Target, a bacterial PTS EIIB type-2 domain-containing protein: MAKKRVLFVCATGIATSTVVEEKVCEYLREEGIDFDADQRNLGSVPSIADDFDLIVATTQIPFEVKEPVVSGLPFLTGFGAEEALQKIKTVLAD

Starting binder, a nanobody (VHH): DVQLVESGGGLVQPGGSLRLSCAASGFTFSTFYVGWFRQAPGKEREFIGAINPYGDMRYYEVSEKGRFTISRDNSKNTLYLQMNSLRPEDTAVYYCAALKLEGGRRLPEYWGQGTLVTVSS

The predicted pose of the binder on its target:
């Protein structure tokens, strides 16, 4: 069974909050999706992105990636979080 | 009696690999964030990365650039650090820690004694 791999991307090299990651990972566990996830800074993305099925970003990604990108900002603001979760679920179902 | 015991340190040549282990006892390992720190001679202890209680979410410090992989096995109360492509700059004492989340920050609550990793020709 292949696990889905999720990459969380922050704007800086400082990852002091777990809010976005915890909300998304809790949802995926509740939905029964088998997954594994890493959080990395934007600068690491070009070297590792091909290893992932989905990118959830709280910053703009200023270069092309092949993987689907979903904004993580709704989980910080509270607006649009359900829609973002549905998009994530749809992407990982493929 | 809380204990965190690191093992697997030693001397390795540049470009080599090591796997460190941290055996935990005296607390409920499966409910803690756990992570790795290191301290090179003359430098401050620095955060390497951490893994959540479930083992499905990893956080990494920017400077390691994907060379290190953190994992855990809750059935064995053990935290692991796989280090690849080792460089002389990775020479340090490596510490595991059990972390408490406080205000969204990962704060060390319990520390291991450390295991020395030396990367040299």
């Amino acid at each position: 069974m292949a696990k889905k791999r999720v990459l969380f991307v922050c704007a800086t090299g400082i990852a002091t909050s777990t809010v976005v990651e915890e909300k998304v990972c809790e949802y995926l566990r509740e939905e029964g999706i088998d997954f594994d996830a890493d959080q990395r800074n934007l600068g690491s993305v070009p070297s590792i992105a091909d290893d992932f099925d989905l990118i959830v970003a709280t910053t703009q990604i200023p270069f092309e990636v092949k993987e689907p990108v979903v904004s993580g900002l709704p989980f910080l603001t509270g607006f649009g979080a359900e829609e973002a979760l549905q998009k994530i679920k749809t992407v990982l179902a493929d | 009696d809380v204990q965190l015991v690191e093992s697997g340190g030693g001397l390795v040549q540049p470009g080599g690999s090591l796997r460190l282990s941290c055996a935990a006892s005296g607390f409920t390992f499966s409910t803690f964030y756990v992570g790795w720190f290191r301290q090179a001679p003359g430098k401050e202890r620095e955060f390497i990365g951490a893994i959540n209680p479930y083992g499905d979410m990893r956080y990494y410090e920017v400077s390691e650039k994907g060379r290190f992989t953190i994992s855990r096995d809750n059935s064995k109360n053990t935290l692991y650090l796989q280090m690849n492509s080792l460089r002389p700059e990775d020479t340090a004492v490596y510490y595991c820690a059990a972390l408490k989340l406080e205000g969204g920050r990962r704060l060390p609550e319990y520390w291991g004694q450390g295991t020395l990793v030396t990367v040299s020709s």

The site spans a target strand from Phe35 to Asn41, a helix bearing Thr18, Glu22 and Arg29, and the loop from Thr12 to Ser17. The binder's CDR2 pairs with the strand, CDR1 meets the helix, and CDR3 reaches the loop. Residues are numbered sequentially along each chain, not by an antibody scheme.

All structures and binding outcomes here are computed predictions, not measurements. Each variant makes one or two swaps in the baseline, the best binder so far, and is compared with it.

## Variant 1: positions 58 and 59

With tyrosine in place of Arg58 and histidine in place of Tyr59, the binder ends up with far worse predicted binding. In the baseline, Arg58 forms a salt bridge with target Asp36 and backbone hydrogen bonds with Ala37 and Gln39, while Tyr59 rests against target Thr18, Glu21 and Gln39. The variant cannot be placed reliably, and neither swap can be blamed alone.

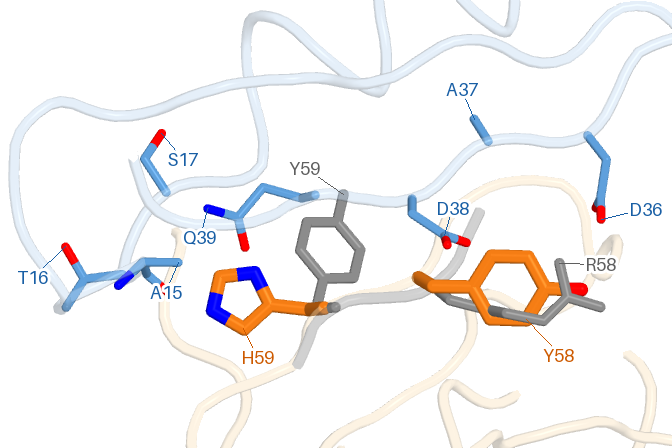
Tyr58 and His59 overlaid on the baseline pose near target Asp36 to Gln39, with old side chains gray, new ones orange and target residues blue. Throughout, dashed lines are the polar contacts of just the one model drawn; only those that persist from model to model count as bonds in the text.

## Variant 2: positions 56 and 58

The predicted outcome of tryptophan in place of Asp56 and glutamine in place of Arg58 is a large loss. The original residues form salt bridges with target Arg29 and Asp36, respectively. No dependable pose emerges, plausibly because both charge pairs disappear together.

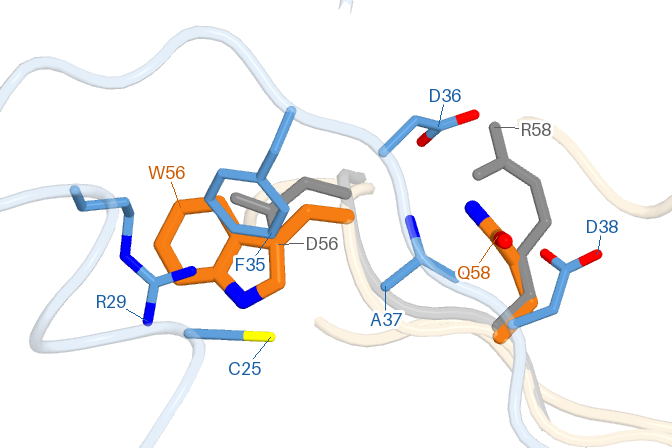
Trp56 and Gln58 overlaid on the baseline pose near target Arg29, Phe35 and Asp36.

## Variant 3: positions 54 and 106

For serine in place of Tyr54 and proline in place of Arg106, the computed verdict is neutral. Ser54 only grazes target Arg29, against which the tyrosine lay, and Pro106 gives up a hydrogen bond to the target's Ala15 backbone. Binder Tyr33 also loses its bond to target Glu22. New contacts from binder Arg58, including a salt bridge with target Asp38, may compensate. The baseline is unchanged.

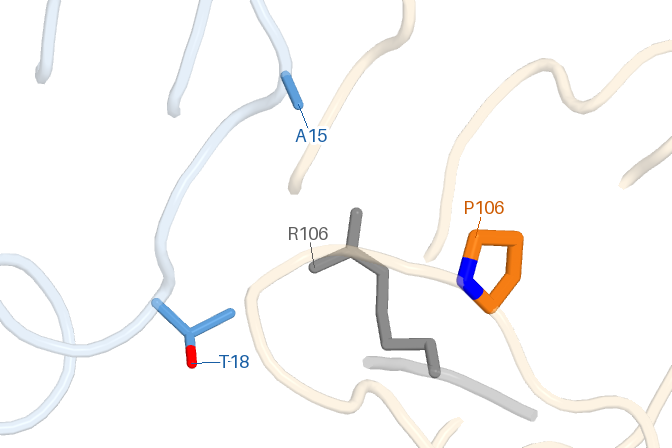
Proline in place of Arg106, with target Ala15 and Thr18.

## Variant 4: position 106

What lysine in place of Arg106 produces is tighter predicted binding. Lysine keeps the positive charge and the hydrogen bond to the target's Ala15 backbone, and also settles against Thr18. The backbone of binder Gly104 gains a hydrogen bond to that same threonine, suggesting that the slimmer side chain lets CDR3 sit closer. This variant becomes the baseline.

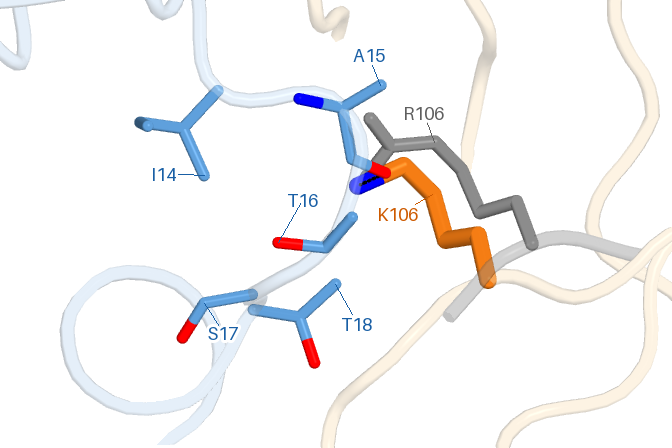
Lysine in place of Arg106, with target Ile14 to Thr18.

## Variant 5: position 56

With asparagine in place of Asp56, the binder is expected to bind worse. Asparagine keeps the contact with target Phe35 and the backbone pairing with Ala37, and adds a hydrogen bond to the Phe35 backbone. However, the salt bridge with target Arg29 goes, as does the packing of binder Tyr54 against that arginine. Since the two side chains are similar in shape, charge is the likely difference.

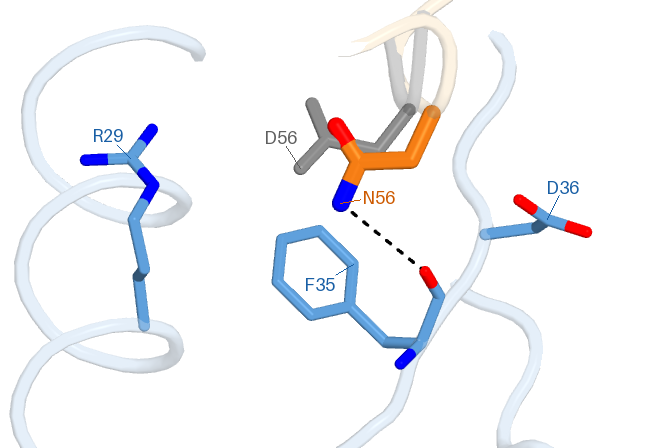
Asparagine in place of Asp56, with target Arg29, Phe35 and Asp36.

## Variant 6: positions 101 and 106

The modelled outcome of isoleucine in place of Leu101 and glutamine in place of Lys106 is an improvement. Isoleucine, like leucine, only brushes target Thr18 and Glu22. Gln106 stays against target Thr18 and trades the Ala15 bond for packing on Thr16, whose backbone it bonds through both main chain and side chain. Binder Phe47 also reaches target Thr16, while binder Arg58 and Glu61 gain bonds to the backbones of target Ala37 and Gly13, respectively.

An amide is well suited to exposed loop backbone, so the contacts point toward glutamine, although this variant does not separate the swaps. Both enter the baseline.

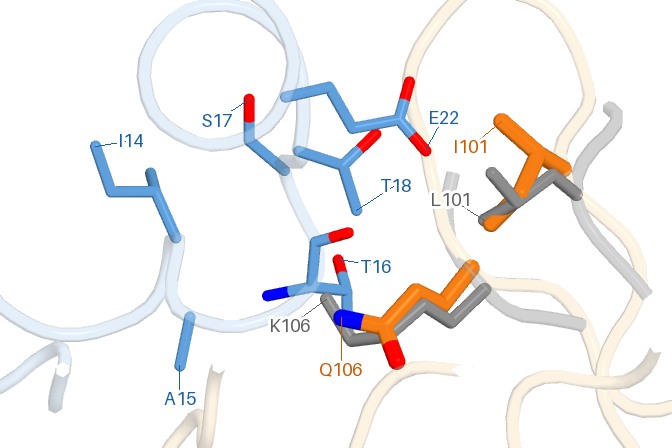
Ile101 and Gln106, with target Thr16, Thr18 and Glu22.

## Variant 7: position 101

For serine in place of Ile101, the predicted verdict is a loss. The light contact with target Thr18 and Glu22 disappears. Binder Gln106 gains a hydrogen bond to Thr18 but loses its packing and side-chain bond at target Thr16, and binder Gly104 loses a bond to Thr18. Isoleucine may therefore serve mainly to support the shape of CDR3.

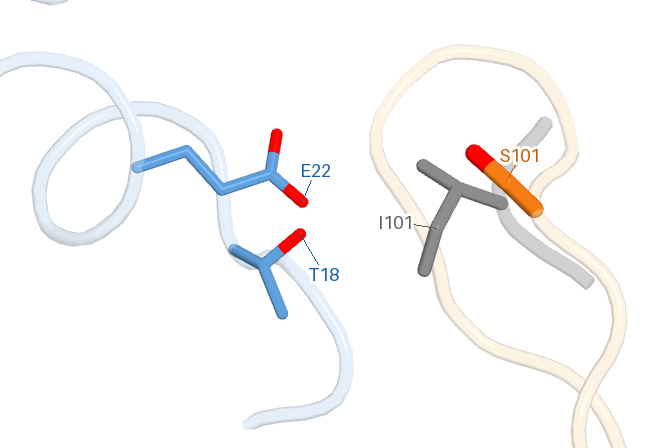
Serine in place of Ile101, with target Thr18 and Glu22.

## Variant 8: position 104

Glutamine in place of Gly104 produces far weaker predicted binding. Glycine makes two hydrogen bonds to target Thr18, whereas glutamine keeps only the one between backbones and adds contact with target Val19. Binder Tyr33 stops packing against target Glu22, and the bonds that binder Arg58 and Glu61 gained in variant 6 vanish. A side chain here seems to shift the binder on the site.

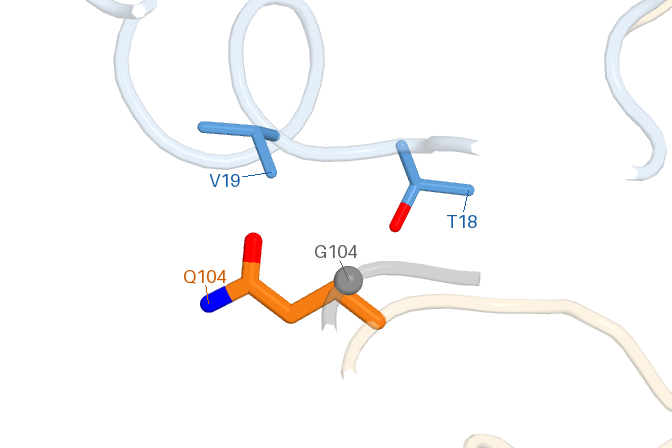
Glutamine in place of Gly104, with target Thr18 and Val19.

## Variant 9: positions 33 and 105

With threonine in place of Tyr33 and leucine in place of Arg105, modelled binding ends up far worse. Tyrosine lies against target Thr18 and Glu22 and hydrogen-bonds to the latter, while the shorter threonine makes no lasting contact. Position 105 only skims the target with either residue. Binder Phe47 and Glu61 also lose contacts with the target loop. The missing ring is a plausible cause, but its effect is not isolated.

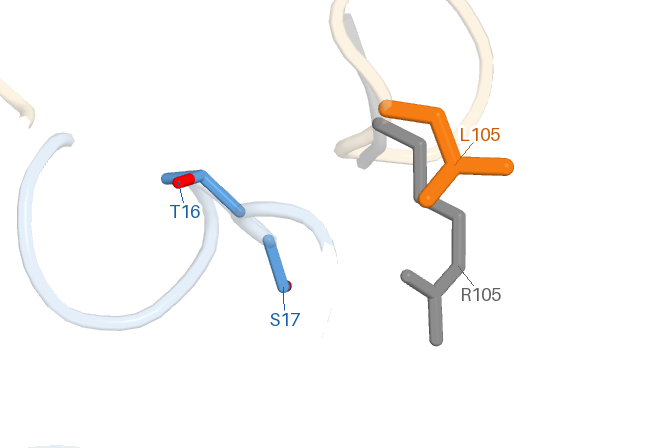
Leucine in place of Arg105, with target Thr16 and Ser17.

## Variant 10: position 106

The computed outcome of arginine in place of Gln106 is a loss. Arginine still touches target Thr18 but gives up the bonds and packing at Thr16, and binder Phe47 comes away from target Ala15 and Thr16. With Ile101 held constant, this comparison shows that the predictions prefer glutamine to the starting residue in its own right.

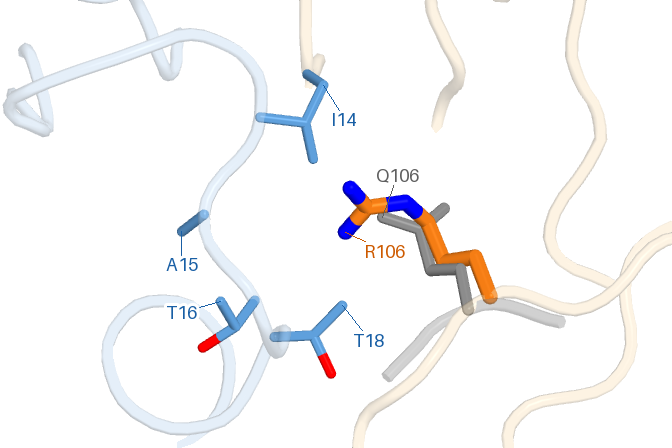
Arginine in place of Gln106, with target Ala15, Thr16 and Thr18.

## Variant 11: positions 56 and 101

For asparagine in place of Asp56 and threonine in place of Ile101, the modelled verdict is a loss. The salt bridge with target Arg29 disappears, as in variant 5, and binder Gln106 loosens its hold on target Thr16, as in variant 7. Threonine is branched like isoleucine but smaller and polar, and it has no persistent target contact. Either swap could contribute.

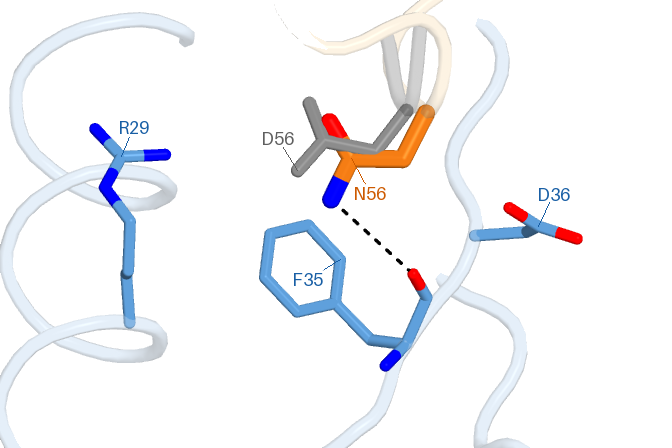
Asparagine in place of Asp56, beside target Arg29, Phe35 and Asp36.

## Variant 12: position 104

What alanine in place of Gly104 produces is weaker predicted binding. One of the two hydrogen bonds to target Thr18 goes, along with the packing of binder Tyr33 on target Glu22 and of binder Phe47 on target Ala15 and Thr16. Even a methyl group carries a cost, which suggests tight space or a backbone conformation that favors glycine.

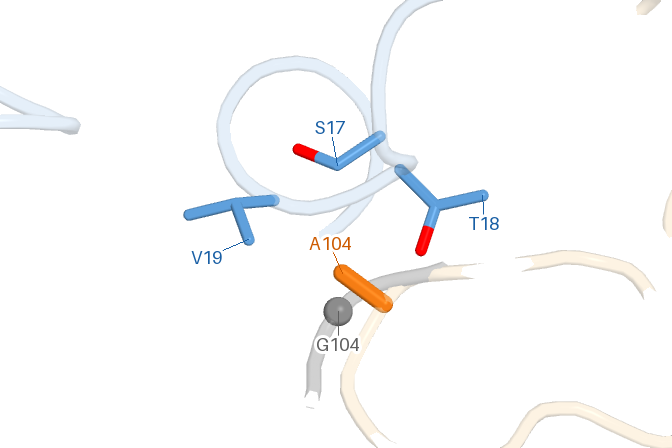
Alanine in place of Gly104, with target Ser17, Thr18 and Val19.

## Variant 13: positions 104 and 105

With aspartate in place of Gly104 and leucine in place of Arg105, the binder is predicted to bind far worse. Aspartate, like glutamine before it, reaches target Val19 but forfeits a bond to Thr18. Leu105 hardly meets target Thr16, and binder Glu61 loses its bond to target Gly13. The resemblance to variant 8 implicates position 104, though leucine may add to the loss.

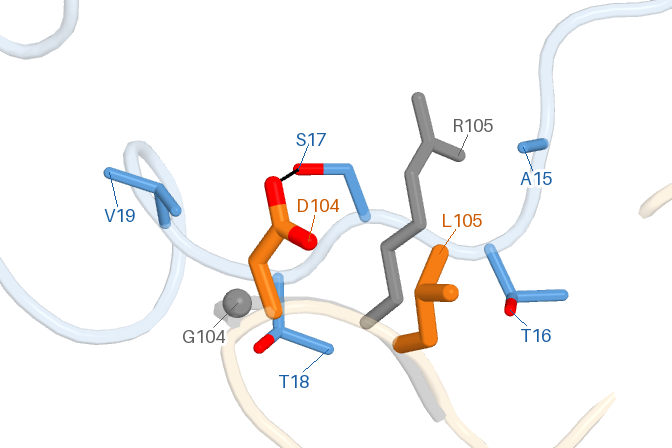
Asp104 and Leu105, with target Ala15 to Val19.

## Variant 14: positions 52 and 104

The expected outcome of tryptophan in place of Asn52 and asparagine in place of Gly104 is a large loss. In the baseline, Asn52 is just within reach of target Arg29, and Gly104 bonds to target Thr18. The variant's pose is too uncertain for contacts to explain the result, although it agrees with the other replacements of this glycine.

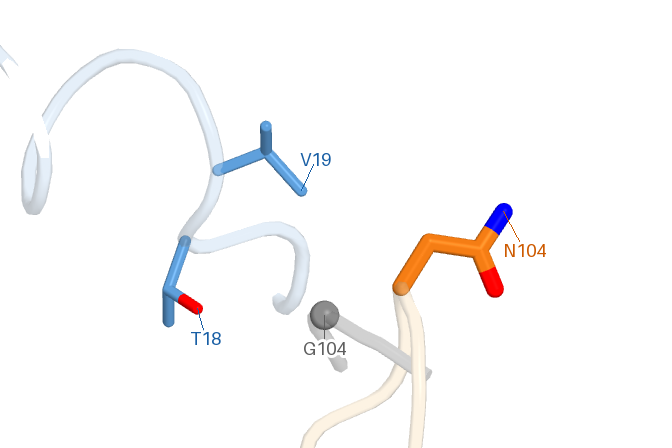
Asparagine in place of Gly104, overlaid on the baseline pose near target Thr18 and Val19.

## Variant 15: position 58

For leucine in place of Arg58, the predicted verdict is a large loss. The baseline arginine bridges to target Asp36 and Asp38, despite the nearby positive charge of target Arg5, and its backbone pairs with Ala37 and Gln39. Leucine offers these carboxylates no partner, and no reliable pose remains. This single swap suggests that backbone pairing needs support from the side chain.

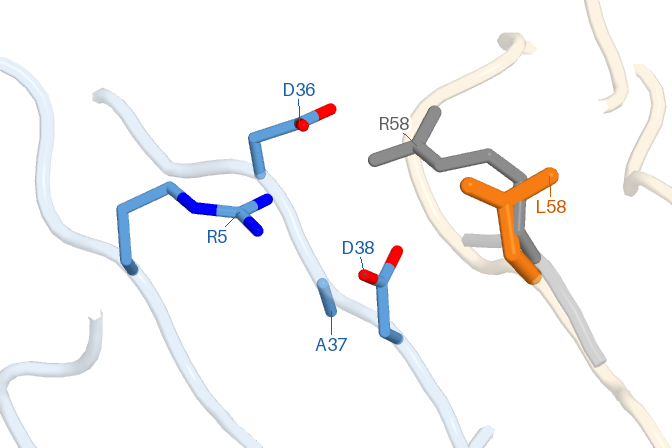
Leucine in place of Arg58, overlaid on the baseline pose near target Arg5, Asp36 and Asp38.

## Variant 16: position 105

Proline in place of Arg105 produces weaker computed binding. Arginine only skirts target Thr16 to Thr18, whereas proline presses against Thr18. However, binder Tyr33 loses its packing on target Thr18 and Glu22, and binder Phe47 leaves target Ala15. The rigid ring may reshape CDR3 at the expense of neighboring contacts.

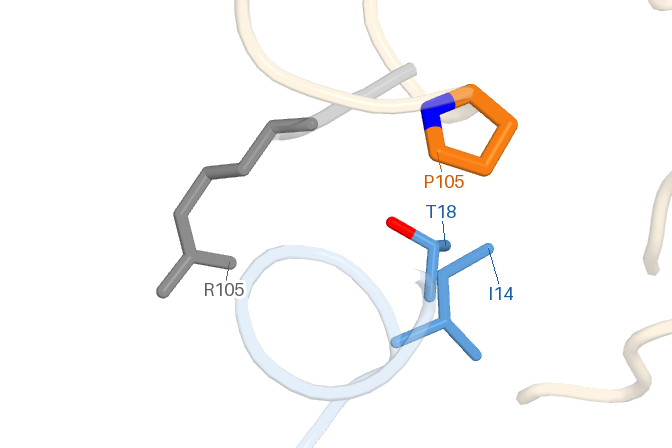
Proline in place of Arg105 near target Ile14 and Thr18, with the old binder overlaid on the new pose.

## Variant 17: positions 54 and 58

With tryptophan in place of Tyr54 and asparagine in place of Arg58, predicted binding ends up far worse. The variant has no trustworthy placement, so whether tryptophan can take over the contact with target Arg29 is unknown. Asparagine is short and neutral and cannot reproduce the salt bridges with target Asp36 and Asp38, a likely contributor given variant 15.

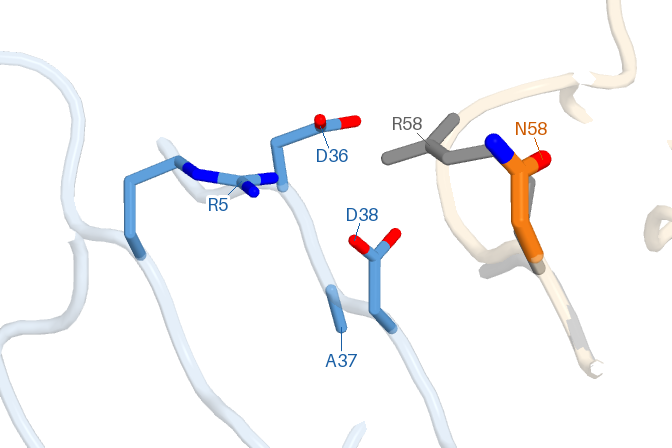
Asparagine in place of Arg58, overlaid on the baseline pose near target Asp36 to Asp38.

## Variant 18: positions 56 and 104

The modelled outcome of serine in place of Asp56 and lysine in place of Gly104 is a large loss. Serine removes the charge that pairs with target Arg29, and lysine adds a long side chain beside target Thr18. No convincing pose is found. Both positions are sensitive to single swaps, so both probably contribute.

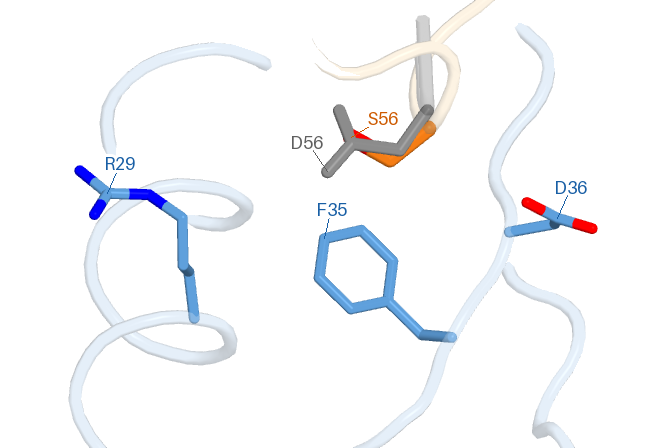
Serine in place of Asp56, with target Arg29, Phe35 and Asp36.

## The resulting design

The best design is variant 6, which carries isoleucine in place of Leu101 and glutamine in place of the original Arg106. It is predicted to bind far better than the starting nanobody, with a confidently modelled interface.

Final sequence: DVQLVESGGGLVQPGGSLRLSCAASGFTFSTFYVGWFRQAPGKEREFIGAINPYGDMRYYEVSEKGRFTISRDNSKNTLYLQMNSLRPEDTAVYYCAALKIEGGRQLPEYWGQGTLVTVSS

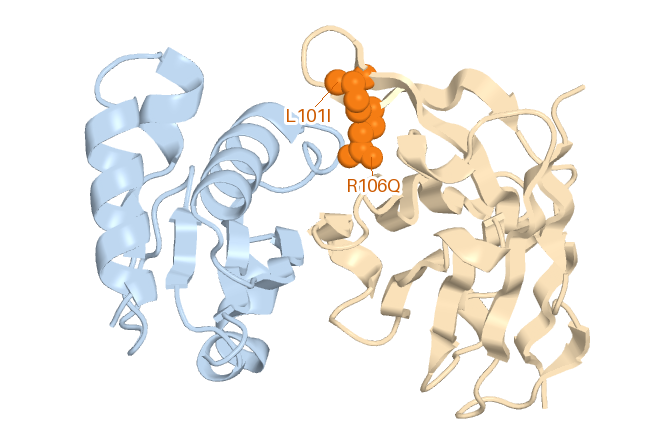
The final complex, with the target pale blue, the binder pale orange and the side chains that differ from the start as orange spheres.

Along the target strand, the predictions favor backbone pairing supported by complementary charges: binder Arg58 facing target Asp36 and Asp38, and binder Asp56 facing target Arg29. Binder Met57 and Tyr59 pack between the strand and helix, although neither is tested alone.

At the target loop and the start of the helix, they favor a close fit with hydrogen bonds. This means glutamine at binder position 106 against target Thr16, glycine at 104 against target Thr18, and a hydrophobic residue such as isoleucine at 101. The aromatic contacts of binder Tyr33 and Phe47 appear worth preserving, since many poorer variants lose some of them.

The swaps to avoid are those that neutralize position 56 or 58, add a side chain at 104, put a small polar residue at 101, or introduce proline at 105. In these predictions, an extra local contact does not make up for disturbing the surrounding interface.